# Mutating an antibody Fv against Q2FT37

The target is the protein with UniProt accession Q2FT37, or possibly one domain of it.

Target sequence: MGHHLKRVVSPKSWGIPRKTDKFVTKTSPGPHNKNALPIVVWARDQMGIVRNMKEAKHVLREREIIVNGRPVRHPDMGIGIFDIVSIPKSGKHYRILRDKKGRHVTIPIDEDAASSRLVKITNKTIVKGGRIQLNLRDGSNVLTDKQYKSGDSIVLSLKEGQKNEIIDHFPFQPGNMAMIIGGKHSGVVGRIIEHIPVPGSLPNRVILKDESSGESFETIDEYVVMVGRESPAIDRWGIEE

Starting heavy chain (HC) and light chain (LC), each numbered sequentially: VH: QVQLVQSGAEVKKPGASVKVSCKASGYTFTDYYMHWVRQAPGQGLEWVGWINPKSGGTFYAQKFRGRVTMTRDTSISTAYMELSRLRSDDTAVYYCAREEDFWSGYSDYWGRGTLVTVSS VL: QAVLTQPPSVSGAPGQRVTISCTGSSSNIGAGYDVHWYQQLPGTAPKLLIYGNSNRPSGVPDRFSGSKSGTSASLAITGLQAEDEADYYCQSYDKSLSGYVFGGGTQLTVL

Structure prediction before any mutation:
Amino acid sequence: MGHHLKRVVSPKSWGIPRKTDKFVTKTSPGPHNKNALPIVVWARDQMGIVRNMKEAKHVLREREIIVNGRPVRHPDMGIGIFDIVSIPKSGKHYRILRDKKGRHVTIPIDEDAASSRLVKITNKTIVKGGRIQLNLRDGSNVLTDKQYKSGDSIVLSLKEGQKNEIIDHFPFQPGNMAMIIGGKHSGVVGRIIEHIPVPGSLPNRVILKDESSGESFETIDEYVVMVGRESPAIDRWGIEE
Amino acid sequence: QVQLVQSGAEVKKPGASVKVSCKASGYTFTDYYMHWVRQAPGQGLEWVGWINPKSGGTFYAQKFRGRVTMTRDTSISTAYMELSRLRSDDTAVYYCAREEDFWSGYSDYWGRGTLVTVSS
Amino acid sequence: QAVLTQPPSVSGAPGQRVTISCTGSSSNIGAGYDVHWYQQLPGTAPKLLIYGNSNRPSGVPDRFSGSKSGTSASLAITGLQAEDEADYYCQSYDKSLSGYVFGGGTQLTVL
């Protein structure tokens, strides 16, 4: 662990300027957008597992915090919803979720649950050789020879030797369970009732039933992430109530 | 309260093995790393290694690698340290010690120690 | 040989102040890891005395204090009492060893 760092020139060659005016163009390198939570804020302010920025920087440089199977090296790296954060020294694992107010919440999970991650397919691309590249919401991609659709979720392995293997699939279709990740229903887990395609550039609409309240509501497909099939797979994600 | 109760003293001959136990109570055993630290007579403290009781993952000081094995039984909240191919300079009191929390880097509770004597 | 360096002994009269030094390297204290201190009374297990450089657990008198600077740390004991006669160990974490490192211990004698 730790020192098996290949000569990674990227941290030094990345040359991120000291917190000067030129640095302002990037809030968070990584796959998440403006809603990303810097890992240092998570570790110091939310979790209290380091006391200050100096400890946080040290811990990250020692590769002791793992996000989605990879060590985090920069304190400004962003984490977001469905990310797996593991701390091997303590054996503690977490999944990042969102509450009703859109705030990040940290859910403790066991090691088995931490061995895979959930990602939404945003689109797909045919690449050289006729293979299919799935482009994922977190900015990563996966090659496959199977037919998956935009809006589906896949579960990717984080186990050594099996990294990025697709080990489960949750189709975007009526009857399946979803979590809402934006808008006024953020954090709600509901069942898909209907997907309403909208012509043109307007967002498609999705009608869901909130299983806890029994009430139906509408959102846009951008905010919908499939988290199970017709039966709940919620316990795999640490979303149990 | 938190207690770490260790097995009794052992007398061994060179070349033998010893297995020391440490039973934890008063807290959630799997939430805290367990360290093993030894102290030869009249000498200082020497770190042997740690175990994560949840995963069973271990890390041993280089001096002991190949001779030490740390295990645990989560059903009875007990950690074990086994040291093989014993030598006379392995004579020491062996302590288990709980690391307080993630990244704390210190042990807040210690067992009373297990004396292991290796003599011919 | 101990990874952290402590004087082998110190002494003081009752009521006096003594300090015990702990010197590390760039792979432990100098890398920003905290220094912790343990008191070991004769025939007993070590007991946590100071953690996180300067914090006292509940039950430890405020006459015990710790500090850290650079690659070194110091334990200060004021108002020495006979029951303070013990061995004192500093401890840190070492990034190259991925584990605890201890000082060699300091025997405190109360005259």
């Amino acid at each position: 662990m730790g020192h098996h760092l290949k000569r990674v020139v990227s941290p030094k060659s990345w040359g991120i300027p000291r917190k000067t005016d030129k640095f302002v163009t990037k809030t968070s390198p990584g796959p998440h957008n403006k809603n990303a939570l810097p890992i240092v804020v998570w570790a110091r302010d939310q979790m209290g597992i380091v006391r200050n920025m100096k400890e946080a920087k040290h811990v990250l440089r020692e590769r002791e915090i793992i996000v989605n199977g990879r060590p985090v090296r920069h304190p400004d790296m962003g984490i977001g919803i469905f990310d797996i954060v593991s701390i091997p020294k303590s054996g503690k694992h977490y999944r990042i979720l969102r509450d009703k107010k859109g705030r990040h919440v940290t859910i403790p999970i066991d090691e088995d649950a931490a061995s895979s991650r959930l990602v939404k397919i945003t689109n797909k691309t045919i690449v050289k050789g006729g293979r299919i590249q799935l482009n994922l919401r977190d900015g990563s991609n996966v090659l496959t020879d199977k037919q998956y659709k935009s809006g589906d979720s896949i579960v990717l392995s984080l186990k050594e030797g099996q990294k990025n293997e697709i080990i489960d699939h949750f189709p975007f279709q009526p009857g399946n369970m979803a979590m809402i990740i934006g808008g006024k229903h953020s954090g709600v887990v509901g069942r898909i009732i209907e997907h309403i395609p909208v012509p043109g550039s307007l967002p498609n609409r999705v009608i869901l039933k909130d299983e806890s309240s029994g009430e139906s509501f509408e959102t846009i497909d951008e905010y919908v992430v499939m988290v199970g099939r017709e039966s709940p797979a919620i316990d795999r994600w640490g979303i149990e109530e | 309260q938190v207690q770490l109760v260790q097995s009794g003293a052992e007398v061994k001959k060179p070349g033998a093995s010893v297995k020391v136990s440490c039973k934890a109570s008063g807290y959630t055993f799997t939430d805290y790393y367990m360290h093993w630290v030894r102290q030869a007579p009249g000498q200082g403290l020497e770190w042997v290694g740690w175990i994560n009781p949840k995963s069973g993952g271990t890390f041993y000081a280089q001096k002991f690698r190949g001779r030490v094995t740390m295990t645990r039984d989560t059903s009875i909240s007990t950690a074990y340290m086994e040291l093989s191919r014993l030598r006379s300079d392995d004579t020491a009191v062996y302590y288990c010690a709980r690391e307080e929390d993630f990244w704390s880097g210190y042990s807040d509770y210690w067992g009373r120690g297990t004396l292991v004597t290796v003599s011919s | 040989q101990a990874v952290l360096t402590q004087p082998p002994s110190v002494s003081g009269a009752p009521g006096q102040r003594v300090t015990i030094s702990c010197t590390g390297s760039s792979s432990n204290i100098g890398a920003g890891y905290d220094v912790h201190w343990y008191q070991q009374l004769p025939g007993t297990a070590p007991k946590l005395l100071i953690y996180g450089n300067s914090n006292r657990p509940s039950g430890v008198p405020d006459r015990f204090s710790g500090s850290k600077s650079g690659t070194s740390a110091s334990l200060a004991i004021t108002g020495l009492q006979a029951e303070d006669e013990a061995d004192y160990y500093c401890q840190s974490y070492d990034k190259s060893l991925s584990g605890y490192v201890f000082g060699g211990g300091t025997q405190l004698t109360v005259l």

All structures and outcomes here are computed rather than measured, with each effect judged by comparing predicted interfaces.

## Step 1: LC Tyr93 to Trp

Mutating LC Tyr93 to Trp in CDR-L3 leaves the design ranking as poorly as the start. Neither version docks convincingly, so there are no reliable contacts to interpret. The starting design remains the reference, the best so far, on which the next mutations are made.

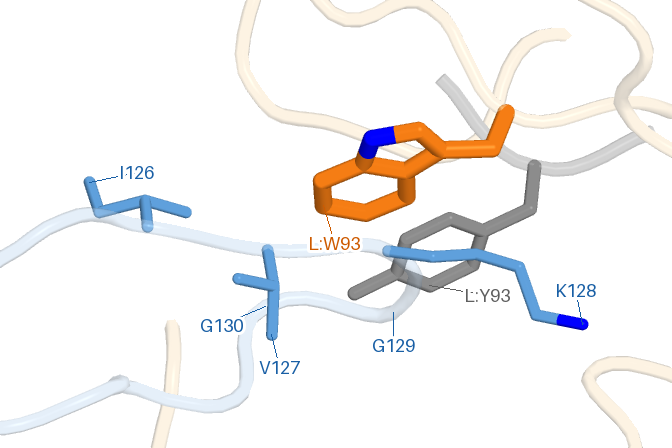
LC Tyr93 to Trp, old binder overlaid on the new pose, with the old side chain gray, the new one orange and target residues Ile126 through Gly130 blue. Here and below, any dashes link polar atoms that lie close in one sampled model; the text goes by what most predictions agree on, which may be fewer bonds.

## Step 2: HC Glu100 to His, LC Lys95 to Ser

HC Glu100 to His in CDR-H3, with LC Lys95 to Ser in CDR-L3, comes out far ahead in the prediction and becomes the reference. The Fv now has a defined pose, in which LC Ser95 rests against target Glu111 and HC His100 makes no lasting contact. Removing an awkward charge or a long side chain may let the loops settle, but neither mutation can be credited alone.

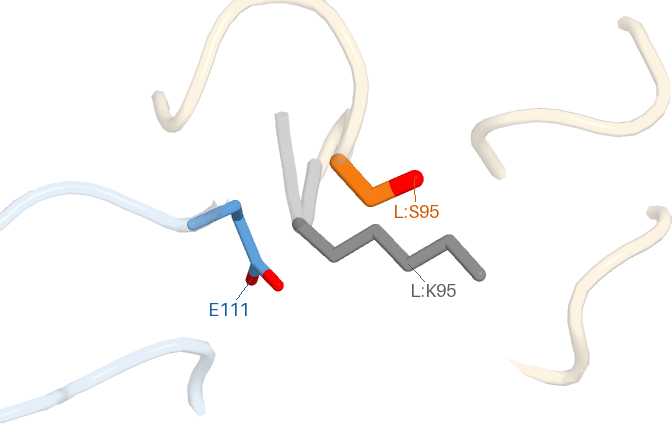
LC Lys95 to Ser beside target Glu111, old binder overlaid on the new pose.

## Step 3: HC Tyr33 to Leu, HC Thr58 to Lys

With HC Tyr33 to Leu in CDR-H1 and HC Thr58 to Lys in CDR-H2, the design ranks far lower and its docking becomes uncertain. In the reference, HC Tyr33 lies against target Lys92 and hydrogen-bonds to target Tyr94, whereas HC Thr58 only grazes target Pro108. Leucine lacks both ring and hydroxyl, making it the likelier cause, though the added charge could contribute.

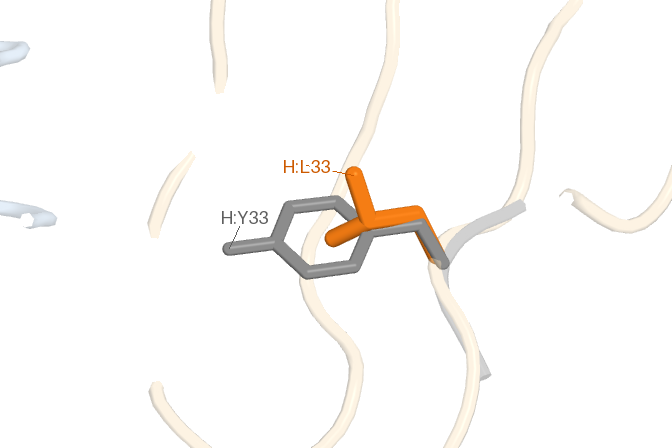
HC Tyr33 to Leu, old binder overlaid on the new pose, with no target residue close enough to draw.

## Step 4: HC Gly57 to Asp

HC Gly57 to Asp, in CDR-H2, is predicted to be very harmful. The glycine just brushes target Pro108, and with aspartate no dependable pose remains. There may be no room for a charged side chain, or the loop may need glycine's backbone freedom.

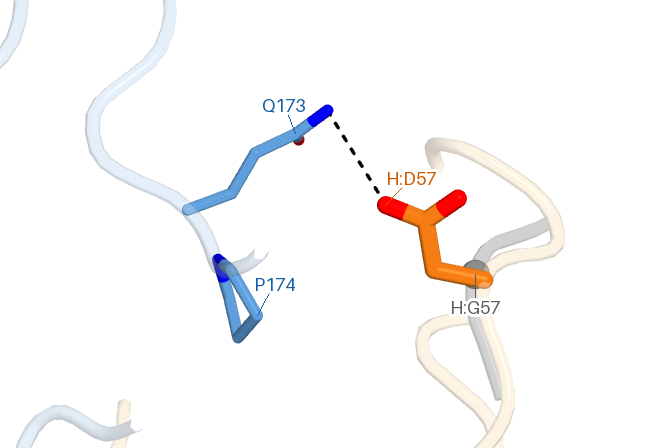
HC Gly57 to Asp with target Gln173 and Pro174, old binder overlaid on the new pose.

## Step 5: HC Asp31 to Gly

In CDR-H1, HC Asp31 to Gly ranks higher and is carried forward. The aspartate lightly touches target Gly48 and Arg51, and glycine keeps only the first of these contacts. The carboxylate forms no salt bridge with the arginine, so it may lose hydration for little return, but such faint contacts cannot settle the reason.

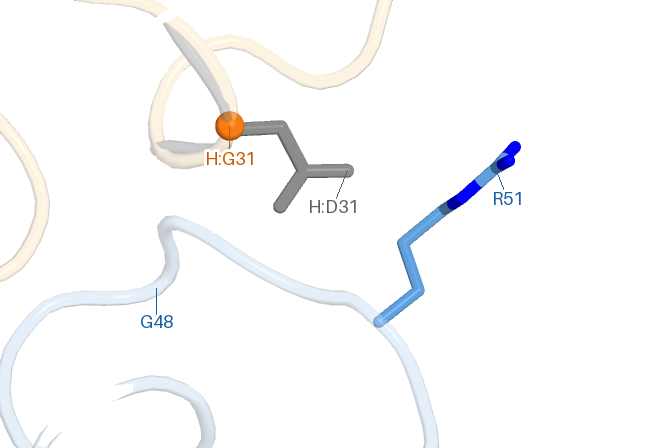
HC Asp31 to Gly near target Gly48 and Arg51.

## Step 6: HC Gly31 to Ser, HC His100 to Tyr

Pairing HC Gly31 to Ser with HC His100 to Tyr is predicted to be harmless but no improvement, so the reference stands. The serine hydrogen-bonds to target Arg51, and LC Ser98 gains contact with target Glu111. The tyrosine, like the histidine, has no stable target partner. A hydrogen bond at the rim may simply replace one made with water.

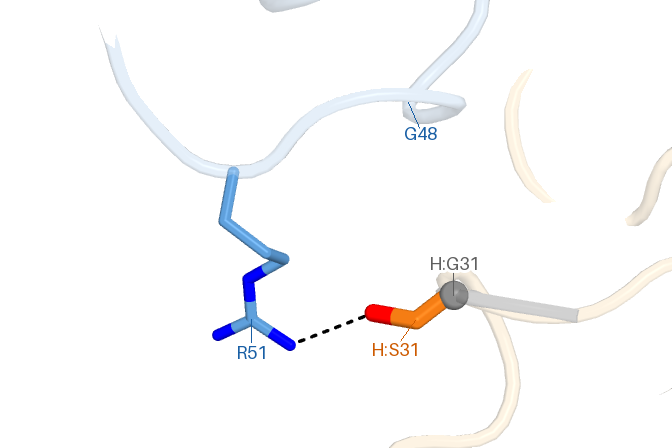
HC Gly31 to Ser near target Gly48 and Arg51.

## Step 7: HC Gly31 to Asn, HC His100 to Tyr

HC Gly31 to Asn, again with HC His100 to Tyr, comes out about level with the reference and is not kept. Asparagine leans on target Arg51 and makes a backbone hydrogen bond with it, while LC Ser98 again reaches target Glu111. HC position 31 seems to accept small neutral residues without rewarding their extra contacts.

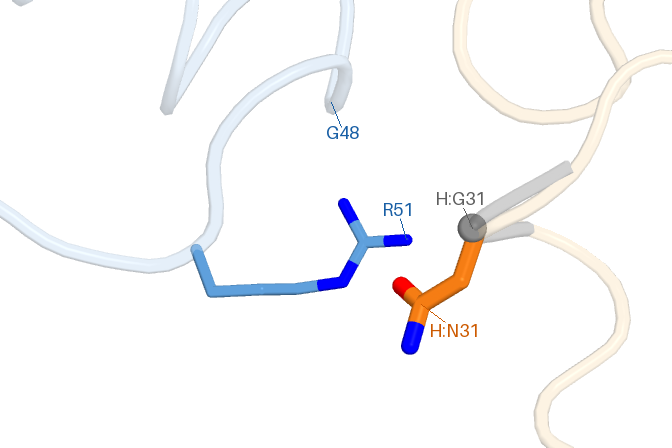
HC Gly31 to Asn near target Gly48 and Arg51.

## Step 8: HC His100 to Tyr, HC Asp101 to Glu

The CDR-H3 pair HC His100 to Tyr and HC Asp101 to Glu falls far behind in the prediction, losing the defined pose. Neither original residue consistently touches the target, so direct contacts do not explain this. Since the tyrosine is tolerated in steps 6 and 7, suspicion falls on the glutamate, whose extra methylene may disturb the loop's shape.

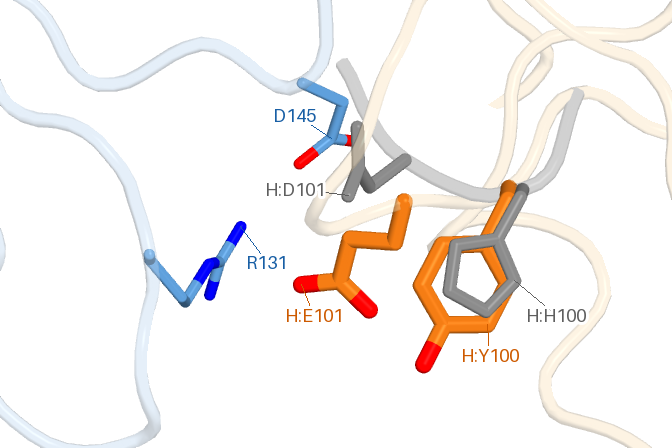
HC His100 to Tyr and Asp101 to Glu with target Arg131 and Asp145, old binder overlaid on the new pose.

## Step 9: HC His100 to Tyr, LC Gly99 to Ala

Combining HC His100 to Tyr with LC Gly99 to Ala in CDR-L3 is predicted to be slightly helpful, and both enter the reference. Neither position holds a target contact before or after. Alanine might stiffen the loop between LC Ser98 and Tyr100, which both meet the target, but the small gain belongs to the pair.

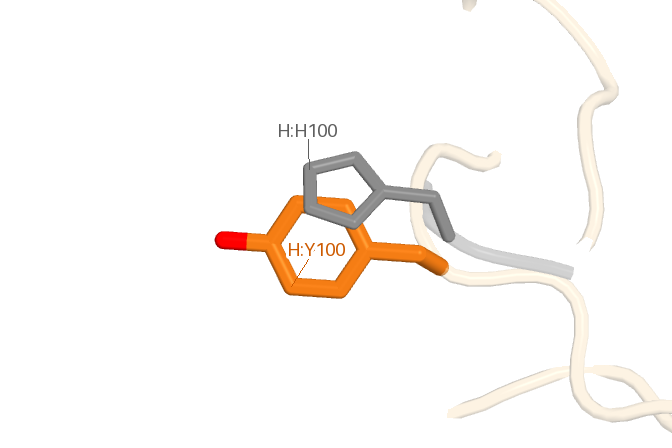
HC His100 to Tyr, with no target residue close enough to draw.

## Step 10: HC Phe102 to Asp, LC Tyr93 to Gln

HC Phe102 to Asp in CDR-H3 and LC Tyr93 to Gln in CDR-L3 together rank far lower, with no trustworthy placement on the target. In the reference, the phenylalanine nestles against target Ile49, Ile87 and Lys92, with backbone hydrogen bonds to target Ser90 and Lys92. The tyrosine contacts target Gly91 and Glu111 and hydrogen-bonds to both, through the backbone at Gly91. Either lost ring could matter, and a carboxylate probably fits badly beside isoleucines.

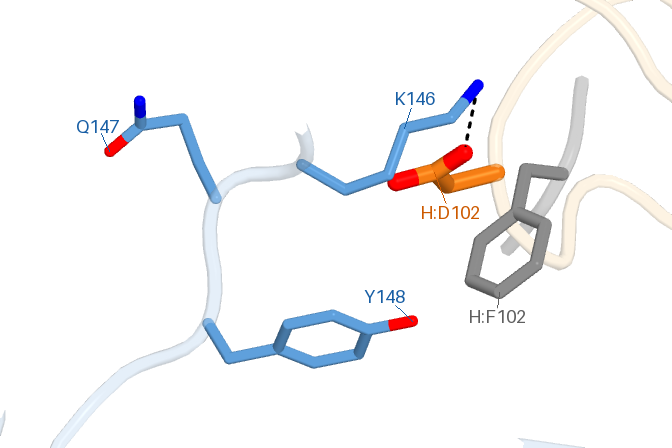
HC Phe102 to Asp with target Lys146, Gln147 and Tyr148, old binder overlaid on the new pose.

## Step 11: LC Ser98 to His, LC Tyr100 to Ser

Within CDR-L3, LC Ser98 to His plus LC Tyr100 to Ser makes little predicted difference, and neither is retained. Histidine preserves the serine's contacts with target Asp110 and the Glu111 backbone, adding packing against Glu111 and hydrogen bonds to target Glu111 and Asp112. Shortening LC Tyr100 forfeits hydrogen bonds to the target's Ser90 backbone and Lys92, and HC Trp50 loses touch with target Tyr94. Gains and losses plausibly cancel.

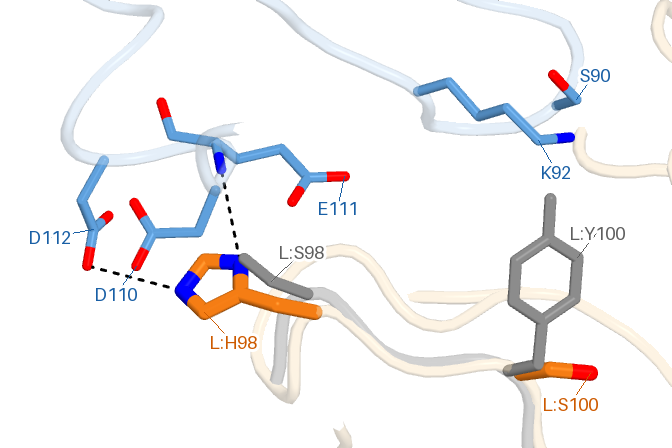
LC Ser98 to His and Tyr100 to Ser with target Ser90, Lys92, Asp110, Glu111 and Asp112.

## Step 12: HC Asp101 to His, HC Ser104 to Arg, LC Ala99 to Gly

HC Asp101 to His and HC Ser104 to Arg in CDR-H3, with the reversion LC Ala99 to Gly, come out behind in the prediction. The histidine gains hydrogen bonds to target Arg51 and Glu55. Where serine skimmed target Lys89 and Ser90, arginine forms a salt bridge with target Glu64 but presses against the like-charged Lys89.

Despite further new contacts nearby, HC Phe102 trades target Ile49, Ile87 and its backbone bond to Ser90 for contact with target Glu55. Unseating that ring probably outweighs the gains.

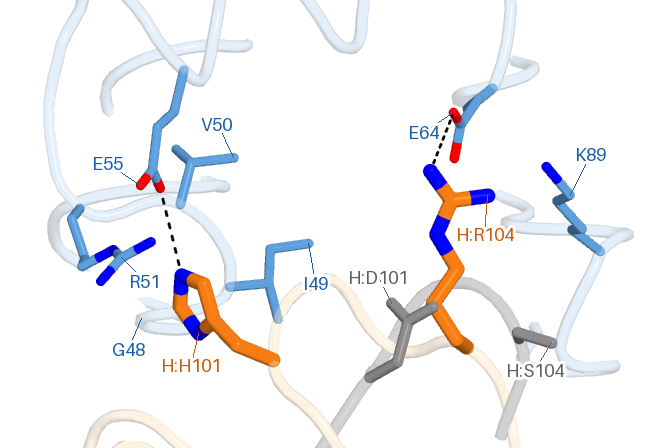
HC Asp101 to His and Ser104 to Arg among target residues including Ile49, Arg51, Glu55, Glu64 and Lys89.

## Step 13: HC Arg65 to Gln, HC Ser104 to Arg, LC Ala99 to Gly

When the framework mutation HC Arg65 to Gln accompanies HC Ser104 to Arg and LC Ala99 to Gly, the ranking hardly moves and the reference stays. Glutamine gives up a marginal contact with target Asp110, and LC Ser98 picks up packing against target Glu111. HC Arg104 again meets both target Glu64 and Lys89, perhaps balancing attraction against repulsion. Here HC Phe102 keeps its contacts, which points to HC Asp101 to His as the likely problem in step 12.

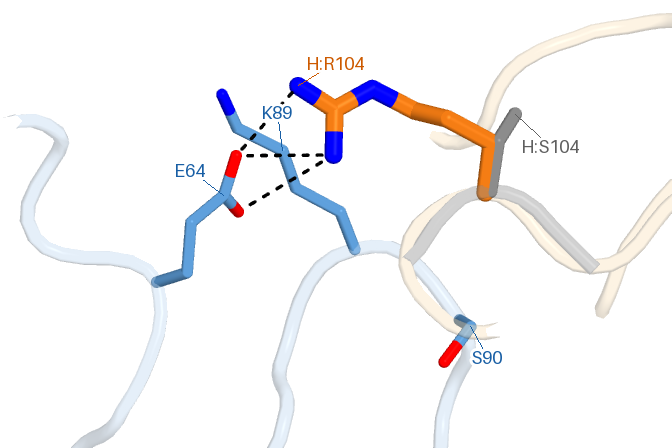
HC Ser104 to Arg with target Glu64, Lys89 and Ser90.

## Step 14: HC Tyr100 to Asp, HC Asp101 to Tyr, LC Ala99 to Gly

Together, HC Tyr100 to Asp, HC Asp101 to Tyr and LC Ala99 to Gly are predicted to be severely harmful. The pose becomes unreliable, although none of the replaced residues has a persistent target contact. An indirect effect on CDR-H3 is plausible: HC Asp101 is lost again, and HC position 100 is acidic, as at the start.

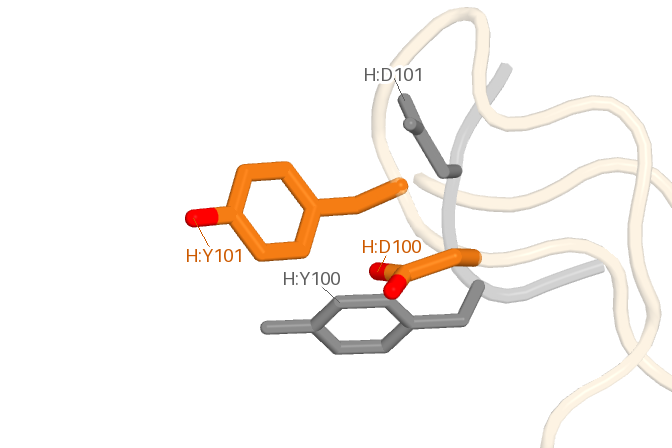
HC Tyr100 to Asp and Asp101 to Tyr, old binder overlaid on the new pose, with no target residue close enough to draw.

## The final design and what the target wants

The best design is the reference from step 9, which carries HC Asp31 to Gly, HC Glu100 to Tyr, LC Lys95 to Ser and LC Gly99 to Ala. It ranks far higher than the start, and its interface is predicted with confidence.

Final sequence: VH: QVQLVQSGAEVKKPGASVKVSCKASGYTFTGYYMHWVRQAPGQGLEWVGWINPKSGGTFYAQKFRGRVTMTRDTSISTAYMELSRLRSDDTAVYYCAREYDFWSGYSDYWGRGTLVTVSS VL: QAVLTQPPSVSGAPGQRVTISCTGSSSNIGAGYDVHWYQQLPGTAPKLLIYGNSNRPSGVPDRFSGSKSGTSASLAITGLQAEDEADYYCQSYDSSLSAYVFGGGTQLTVL

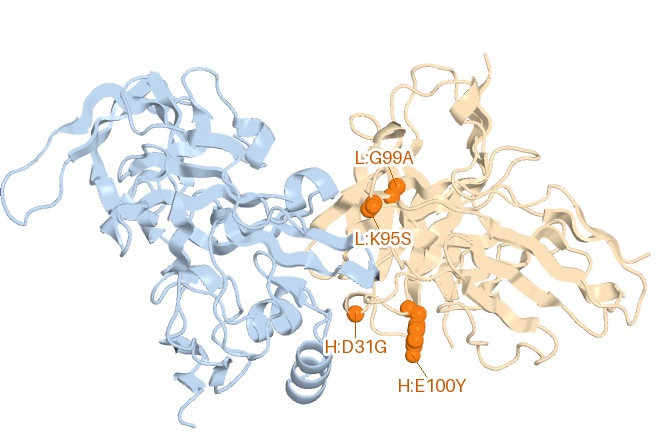
The final complex, target pale blue and binder pale orange, with side chains that differ from the start as orange spheres.

The predictions favor an aromatic surround for target Lys92, built from HC Tyr33, Trp50 and Phe102 and LC Tyr100, with HC Glu99 supplying a salt bridge. They also favor large hydrophobic rings at HC Phe102 and Trp103, which cover target Ile49 and Ile87, the tryptophan extending to target Val59 and Ile65. CDR-H2 adds support, with HC Asn52 and Lys54 at target Met47 and HC Phe59 along target Pro108 through Asp110. Around target Asp110 and Glu111, neutral polar side chains suit the model: LC Tyr93, Ser95 and Ser98.

Among residues with little direct contact, the predictions favor HC Gly57, HC Asp101, a small neutral residue at HC 31 and tyrosine or histidine at HC 100. They argue against acids at HC 31, 57, 100 and 102, and against removing the rings of HC Tyr33, HC Phe102 or LC Tyr93, though much of this evidence comes from combined mutations. Extra polar contacts at the rim bring no clear predicted gain and should not come at the expense of the aromatic core.